Q: The target is a DUF3077 domain-containing protein from Pseudomonas: MDKLVPAPPAPERQFFTTTPDLSFEDALAHASSVLRCAAVAAQTAGDQLDGPSRTLVLSVMHLVDMASVMVDRSLECVLPR

The starting antibody Fv, with its heavy chain (HC) and light chain (LC) each numbered sequentially, is: VH: QVQLQESGPGLVKPSETLSLTCTVSGFSISNRKWHWVRQAPGKGLEWLGVISGKGGTNYNTPFTSRLTISVDTSKNQFSLKLSSVTAADTAVYYCARSVSGLFDHWGQGTLVTVSS VL: EIVLTQSPDFQSVTPKEKVTITCRASQSVFTDLHWYQQKPDQSPKLLIKHAFESVSGIPSRFSGSGSGTDFTLTINSLEAEDAATYYCQQRSSGKYTFGQGTKLEIK

Predicted starting complex, target first:
């Protein structure tokens, strides 16, 4: 049947193990979803603001977008089972 | 620019093996993940399986005993073999590429009929 | 296995009306839910990605909303060329599933 609870792998190998890859893929997909929602929320809030407050909030959006890019790249490295 | 095209016999006899190839142009098959999806006449889309450019596969559960997907990076192609076919396997077969869990490019589809 | 159930199975619609199609997932898929259009004898075409994100080349009358288990595709001001079958799709645990489809016809 199922599963093992795998030990934490070495950093580079985390993205290429077998059984944790499926759980890992779902966790990364969830994180990607959270980041997408956060970016939309920040953009919407920023679009209602002016001046320095707008700049600050949109900077948060860009930071979230950067994190999202890294999560999405990690998802593309997860191999099928 | 990215294009996928299915090829293979359109008629297969019952109990034999259905074999299809998808040729990818404009993008290296070594990247992204590559899928087979089918659609029986008048029915919905059914995912069959996926292969990565490095050869790792995952199959839809009903097909695990009959389905093999393989990749040939030198020809920039991936293939489907479905063994022991019956009339229920008559369908249009699509190849597709996925990114971020969605299908962004599809082949035109090829009809395969299973008949005596 | 995550099951996607679309509603309605079929809808006959008048041009220029607003159309909504729903997709319900048996478990949360967060925003990892995508919509496709398929016209007769054609391959599916991606319409909306990640529940609500636009796709380049798709008319702005198509929009998506939802997260978790309940999702909606909306066509604002239906056009004749929108007669097609629409599918939702998700990925979870390395497996991909489609809804059963919603066929739209023009009255």
């Amino acid at each position: 049947m199922d599963k093992l609870v795998p030990a934490p792998p070495a950093p580079e190998r985390q993205f290429f193990t077998t059984t944790p890859d499926l759980s890992f893929e779902d966790a990364l997909a969830h994180a990607s979803s959270v980041l997408r929602c956060a970016a939309v929320a920040a953009q919407t809030a920023g679009d209602q603001l002016d001046g320095p407050s707008r700049t600050l909030v949109l900077s948060v959006m860009h930071l979230v977008d950067m994190a999202s890019v890294m999560v999405d790249r990690s998802l593309e490295c997860v191999l099928p089972r | 620019q990215v294009q996928l095209q299915e090829s293979g016999p359109g008629l297969v006899k019952p109990s034999e093996t259905l074999s299809l190839t998808c040729t990818v142009s404009g993008f290296s098959i070594s990247n992204r993940k590559w899928h087979w999806v089918r659609q029986a006449p008048g029915k919905g889309l059914e995912w069959l399986g996926v292969i990565s450019g490095k050869g790792g596969t995952n199959y839809n559960t009903p097909f695990t005993s009959r389905l093999t997907i393989s990749v040939d990076t030198s020809k920039n192609q991936f293939s489907l073999k479905l063994s022991s076919v019956t009339a229920a396997d008559t369908a249009v077969y699509y190849c597709a590429r996925s990114v971020s869990g969605l299908f962004d490019h599809w082949g035109q589809g090829t009809l395969v009929t299973v008949s005596s | 296995e995550i099951v996607l159930t679309q509603s309605p199975d079929f809808q006959s619609v008048t041009p220029k009306e607003k159309v909504t199609i729903t997709c319900r997932a048996s478990q949360s898929v967060f925003t990892d839910l995508h919509w496709y259009q398929q016209k007769p004898d054609q391959s599916p075409k991606l319409l909306i990605k990640h529940a609500f994100e636009s796709v380049s080349g798709i008319p702005s009358r198509f929009s998506g909303s939802g997260s978790g288990t309940d999702f909606t595709l909306t066509i604002n001001s239906l056009e004749a060329e929108d007669a097609a079958t629409y599918y939702c799709q998700q990925r979870s645990s390395g497996k991909y599933t489609f809804g059963q489809g919603t066929k739209l016809e023009i009255k």

A: All structures and binding changes here are computed predictions, unconfirmed by measurement.

Q: Is HC Ser100→Val predicted to give the target a stronger partner than the starting design?

A: Yes, a stronger one. In CDR-H3, HC Ser100 makes a backbone hydrogen bond to target Glu76. Valine keeps it and adds packing against target Asp72 and Glu76, which probably explains the gain. HC Arg32 also gains a salt bridge to target Glu76, while HC Val50 leaves target Pro80. This variant becomes the template for the next round.

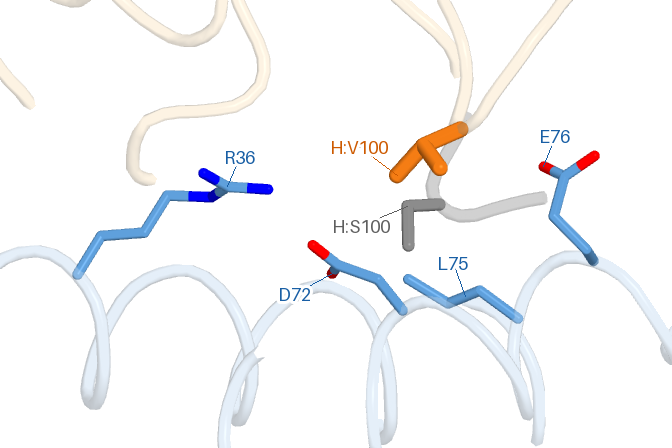
HC Ser100→Val, with the old side chain gray, the new one orange, and target Arg36, Asp72, Leu75 and Glu76 blue. Only one of the repeated predictions is pictured each time, with dashes for its possible hydrogen bonds; the text follows the consensus of the predictions, so the two can differ.

Q: If HC Gly56→Phe/LC His50→Val were made, would predicted binding suffer?

A: Yes, severely. In the template, HC Gly56 grazes target Pro80, and LC His50 both hydrogen-bonds to and lies against target Arg36. The variant cannot be placed reliably on the target. Valine's side chain cannot make that hydrogen bond, but either mutation could be responsible.

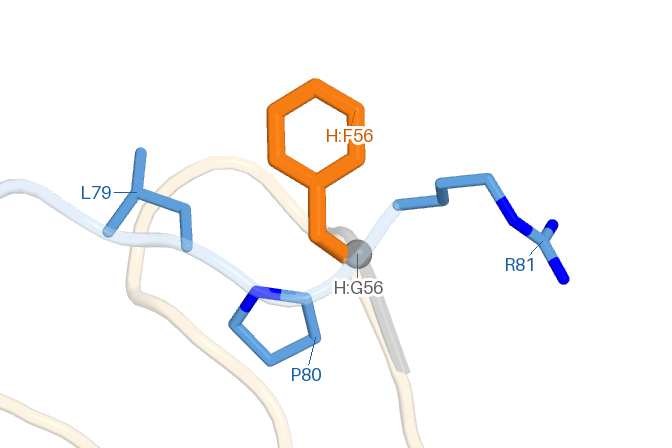
HC Gly56→Phe, laid onto the template's pose, with target Leu79, Pro80 and Arg81.

Q: Does LC Thr31→Ala/LC Arg91→Phe reduce the modelled affinity?

A: Yes, sharply. LC Thr31 hydrogen-bonds to target Ser33 through both backbone and side chain, and LC Arg91 forms a salt bridge with target Glu25. No dependable pose emerges for the variant. Losing the hydroxyl, the positive charge or both could account for that.

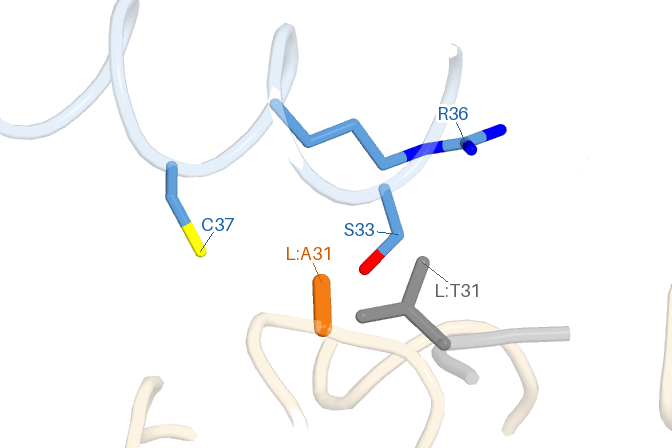
LC Thr31→Ala with target Ser33, Arg36 and Cys37.

Q: Does the HC Lys33→Ser variant show enhanced predicted affinity over the template?

A: No, diminished. From CDR-H1, the lysine hydrogen-bonds to the backbone of target Val78 and rests against target Pro80. Serine seems too short to reach this loop and makes no lasting contact. HC Val100 also loses its backbone bond to target Glu76.

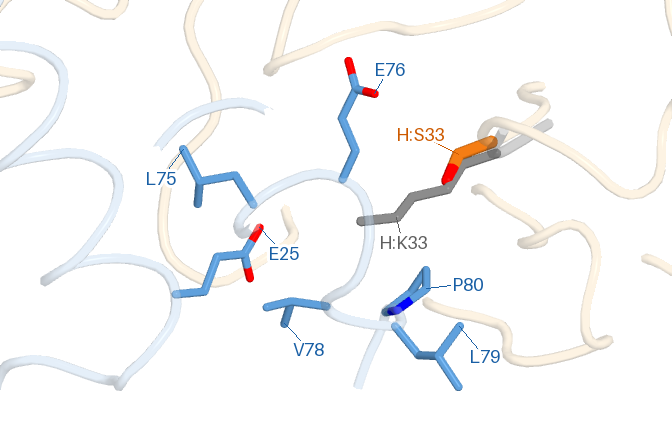
HC Lys33→Ser with target Glu25, Leu75, Glu76, Val78, Leu79 and Pro80.

Q: Is it true that LC Phe52→Val would leave binding unaffected?

A: No, binding is predicted to drop. The phenyl ring in CDR-L2 covers target Arg36 and Val40. Valine holds neither, and LC Glu53 stops packing against target Arg36 as well. Being hydrophobic is apparently not enough without the ring's reach.

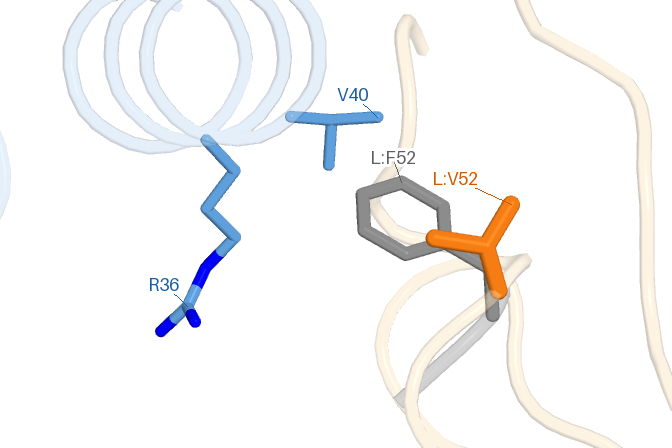
LC Phe52→Val with target Arg36 and Val40.

Q: Does LC His50→Gly/LC Ser93→Arg strengthen the binder's hold?

A: No, modelled binding gets weaker. LC Ser93 hydrogen-bonds to target Asp26. Arginine makes a salt bridge there, backbone bonds to target Glu25 and Asp26, and contact with target Leu22. Glycine, however, gives up histidine's hydrogen bond and nearly all contact with target Arg36. That loss may outweigh the additions, though the two mutations are not separated here.

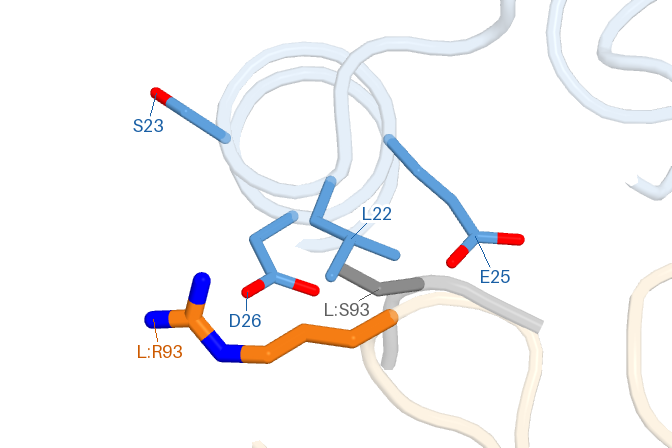
LC Ser93→Arg with target Leu22, Ser23, Glu25 and Asp26.

Q: Does HC Val100→Glu give the target a stronger partner than the template?

A: No, a weaker one is predicted. Glutamate keeps the backbone bond to target Glu76 and gains a salt bridge to target Arg36, but it puts a negative charge beside target Asp72. Valine's packing against target Glu76 disappears, as does HC Arg32's salt bridge to that residue. An uncharged side chain seems to suit this spot better.

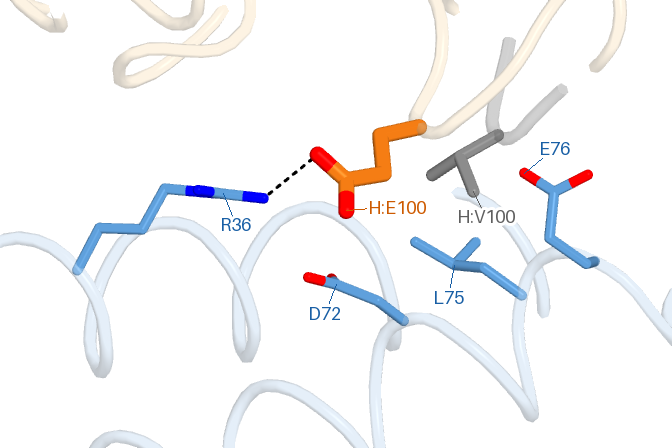
HC Val100→Glu with target Arg36, Asp72, Leu75 and Glu76.

Q: If HC Lys33→Phe were made, would binding suffer?

A: Yes, it is expected to. The ring lies against target Glu76, Leu79 and Pro80, but cannot replace lysine's hydrogen bond to the backbone of target Val78. Together with the serine result, this suggests the position needs both length and a polar tip.

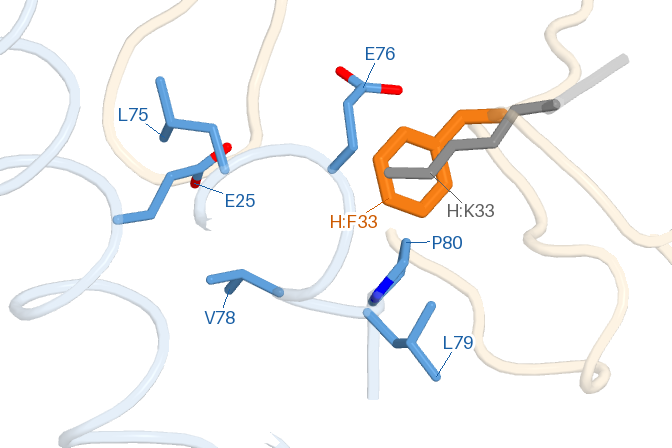
HC Lys33→Phe with target Glu25, Leu75, Glu76, Val78, Leu79 and Pro80.

Q: Does LC Phe52→Tyr reduce the computed affinity?

A: Yes, it does. Where phenylalanine sits against target Arg36 and Val40, tyrosine only brushes them and target Cys37. The added hydroxyl may keep the ring from settling on this surface. Contacts gained elsewhere, HC Val50 with target Pro80 and LC Ser92 with target Asp26, evidently do not compensate.

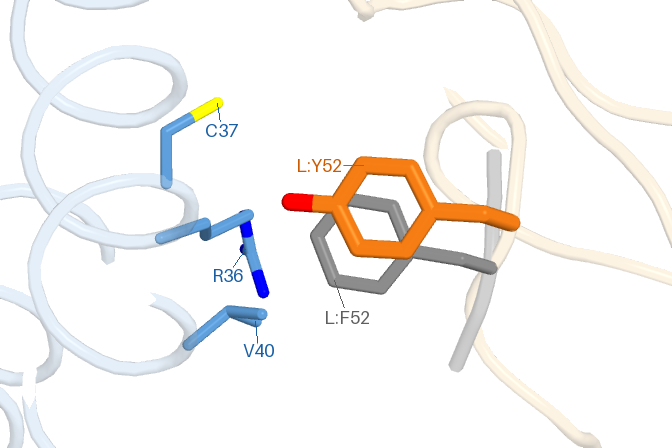
LC Phe52→Tyr with target Arg36, Cys37 and Val40.

Q: Does the LC Phe30→Thr variant show enhanced affinity?

A: No, predicted affinity is comparable. This CDR-L1 phenylalanine contacts target His30 and Ser33, and threonine retains only the first contact. The ring therefore looks dispensable, but with no gain the template keeps it.

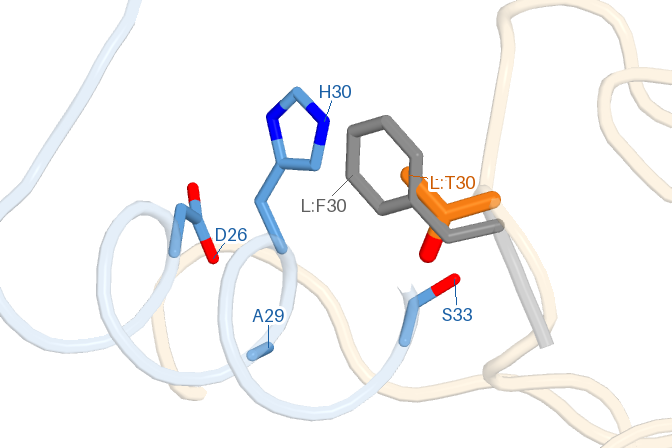
LC Phe30→Thr with target Asp26, Ala29, His30 and Ser33.

Q: Would LC Gly94→Leu leave binding unaffected?

A: No, modelled binding drops. Leucine trades glycine's backbone hydrogen bond to target Glu25 for packing against target Glu25 and Asp26, and the binder shifts. LC Asp32 takes over from LC Thr31 in hydrogen-bonding to target Ser33, and LC His50 loses its bond to target Arg36. The original pose seems to leave little room for bulk here.

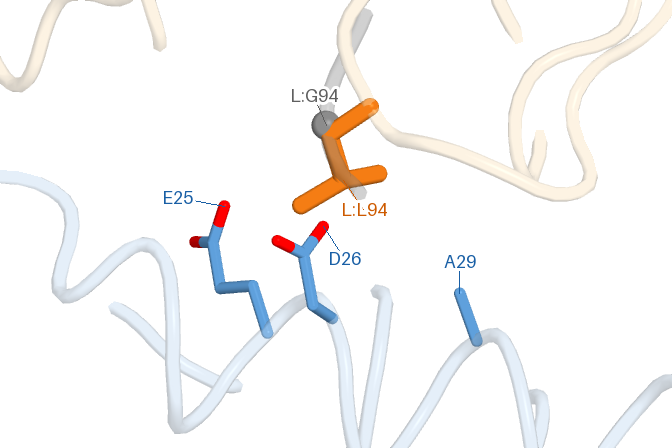
LC Gly94→Leu, with the old binder laid onto the new pose, and target Glu25, Asp26 and Ala29.

Q: Does LC Arg91→Asn strengthen the hold on the target?

A: No, predicted binding gets far weaker. This CDR-L3 arginine lies along target Glu25 and pairs with its charge. The variant has no trustworthy pose, but a short, neutral asparagine cannot form that salt bridge, which suggests the pairing is an anchor.

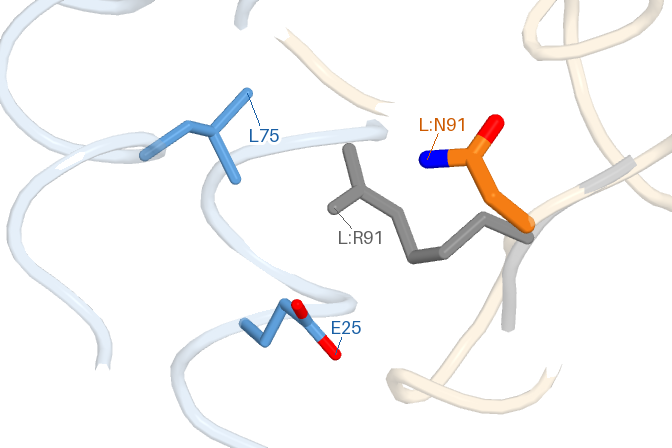
LC Arg91→Asn, laid onto the template's pose, with target Glu25 and Leu75.

Q: Is LC His50→Asp expected to give the target a stronger partner?

A: No, a much weaker one. Histidine offers target Arg36 a hydrogen bond and a flat ring to lie against. Aspartate might seem a natural match for arginine, yet no reliable complex emerges. Histidine's shape may matter more than an opposite charge would.

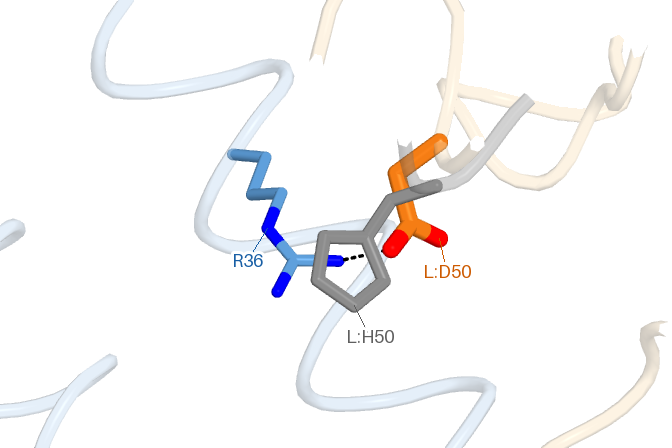
LC His50→Asp with target Arg36.

Q: If LC Ser92→Arg were made, would binding suffer?

A: No, it is predicted to improve. Serine hardly reaches target Asp26, whereas arginine packs against it and forms a salt bridge. CDR-L3 now meets the adjacent target acids Glu25 and Asp26 with two arginines. That plausibly outweighs the loss of HC Arg32's salt bridge to target Glu76 and of some packing by HC Val100 and LC Arg91. The mutation joins the template.

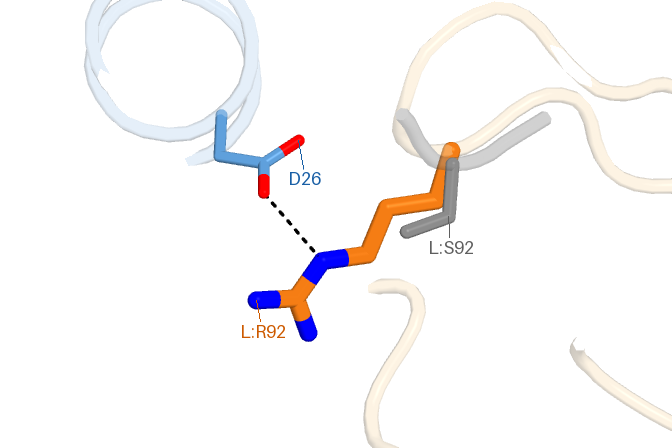
LC Ser92→Arg with target Asp26.

Q: Does LC Arg92→Tyr reduce the modelled affinity?

A: Yes, greatly. Tyrosine contacts target Asp26 and Ala29 and hydrogen-bonds to the backbone of target His30, but forfeits the salt bridge to target Asp26. LC Thr31 and LC Phe52 also lose packing against target Ser33 and Arg36, respectively. Since neutral serine is tolerated here, the ring's bulk may add to the cost of the lost charge.

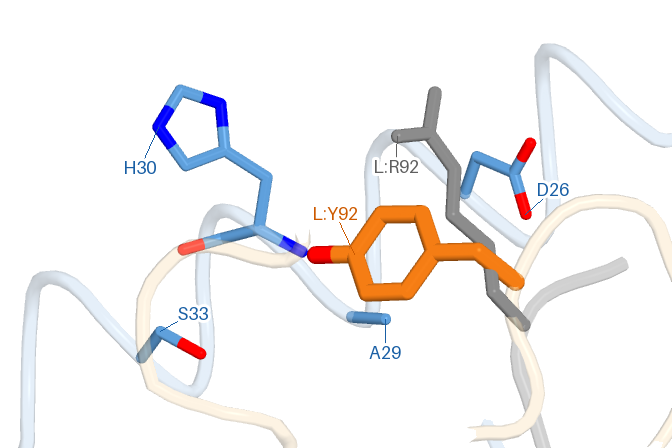
LC Arg92→Tyr with target Asp26, Ala29, His30 and Ser33.

Q: Does the HC Thr57→Ile/HC Val99→Asp variant show enhanced predicted affinity over the template?

A: Yes, enhanced. HC position 57 only skims target Pro80 and Arg81 with either residue. HC Val99 scarcely meets target Glu76, while aspartate forms a salt bridge with target Arg73, despite lying near that glutamate's like charge. HC Lys33 gains a salt bridge to target Glu76 and HC Val100 reaches target Leu75, though LC Ser93 loses its bonds to target Asp26. The contacts point toward the aspartate, but neither mutation is tested alone. Both enter the template.

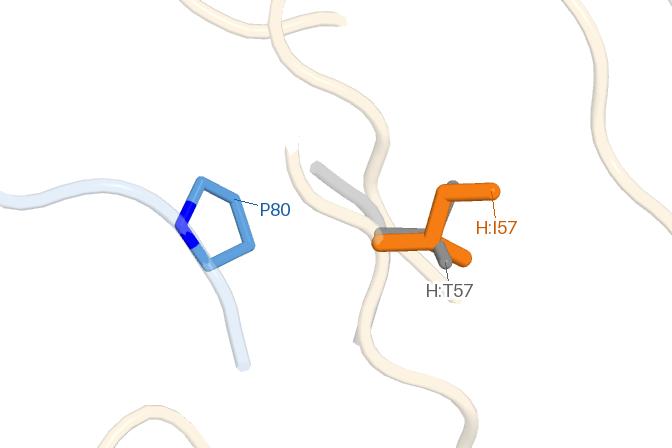
HC Thr57→Ile with target Pro80.

Q: Is it true that HC Gly55→Leu/LC His50→Gln would leave binding unaffected?

A: No, computed binding drops steeply. Where glycine has only glancing contact, leucine packs against target Cys77, Val78 and Leu79. Glutamine stays against target Arg36 but lacks histidine's hydrogen bond. HC Lys33 also loses its bonds to target Glu76, and HC Ser52 leaves target Pro80. Crowding by leucine, the missing histidine or both may be responsible.

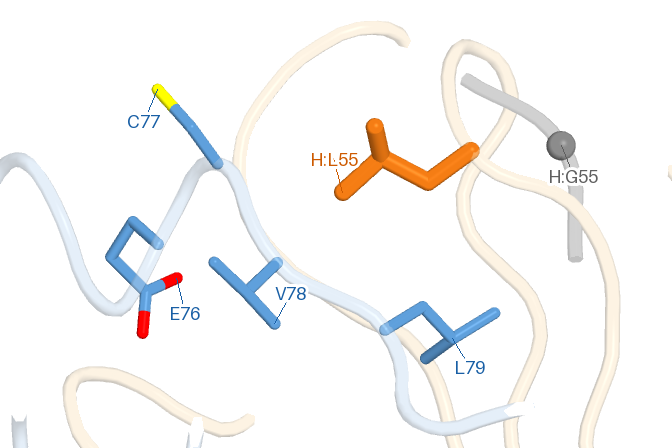
HC Gly55→Leu with target Glu76, Cys77, Val78 and Leu79.

Q: Which design ranks best overall?

A: The one carrying HC Thr57→Ile/HC Val99→Asp/HC Ser100→Val/LC Ser92→Arg, which is predicted to bind far better than the start, with a confidently modelled interface. Its sequence is: VH: QVQLQESGPGLVKPSETLSLTCTVSGFSISNRKWHWVRQAPGKGLEWLGVISGKGGINYNTPFTSRLTISVDTSKNQFSLKLSSVTAADTAVYYCARSDVGLFDHWGQGTLVTVSS VL: EIVLTQSPDFQSVTPKEKVTITCRASQSVFTDLHWYQQKPDQSPKLLIKHAFESVSGIPSRFSGSGSGTDFTLTINSLEAEDAATYYCQQRRSGKYTFGQGTKLEIK

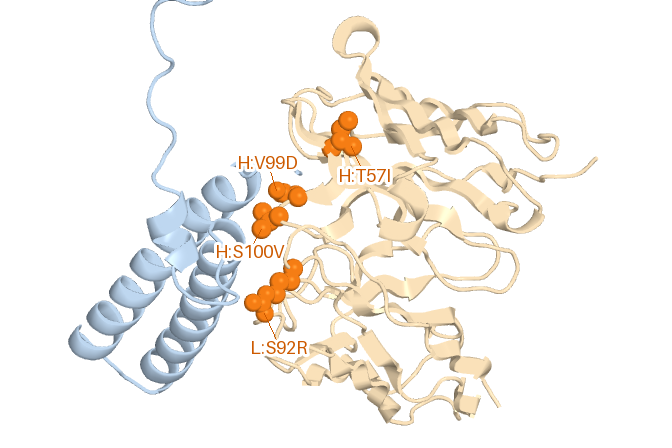
The whole final complex, with the target pale blue, the binder pale orange and the side chains that differ from the start as orange spheres.

Q: What does this target want from a binder?

A: On the light chain, the predictions favor arginines at LC 91 and 92 facing target Glu25 and Asp26, with glycine kept at LC 94. They favor histidine at LC 50 and phenylalanine at LC 52 around target Arg36 and Val40. LC Glu53 adds a salt bridge to target Arg36 and LC Thr31 hydrogen-bonds to target Ser33, though neither is tested alone. LC 30 tolerates the smaller threonine.

On the heavy chain, they favor lysine at HC 33 to reach target Glu76 and the backbone of target Val78, a compact hydrophobic residue at HC 100, and probably an acid at HC 99 opposite target Arg73.

They disfavor replacing LC His50, shrinking or hydroxylating LC Phe52, adding bulk at LC 94, placing an acid at HC 100, and giving up the positive side chains at HC 33, LC 91 or LC 92, even in exchange for extra packing.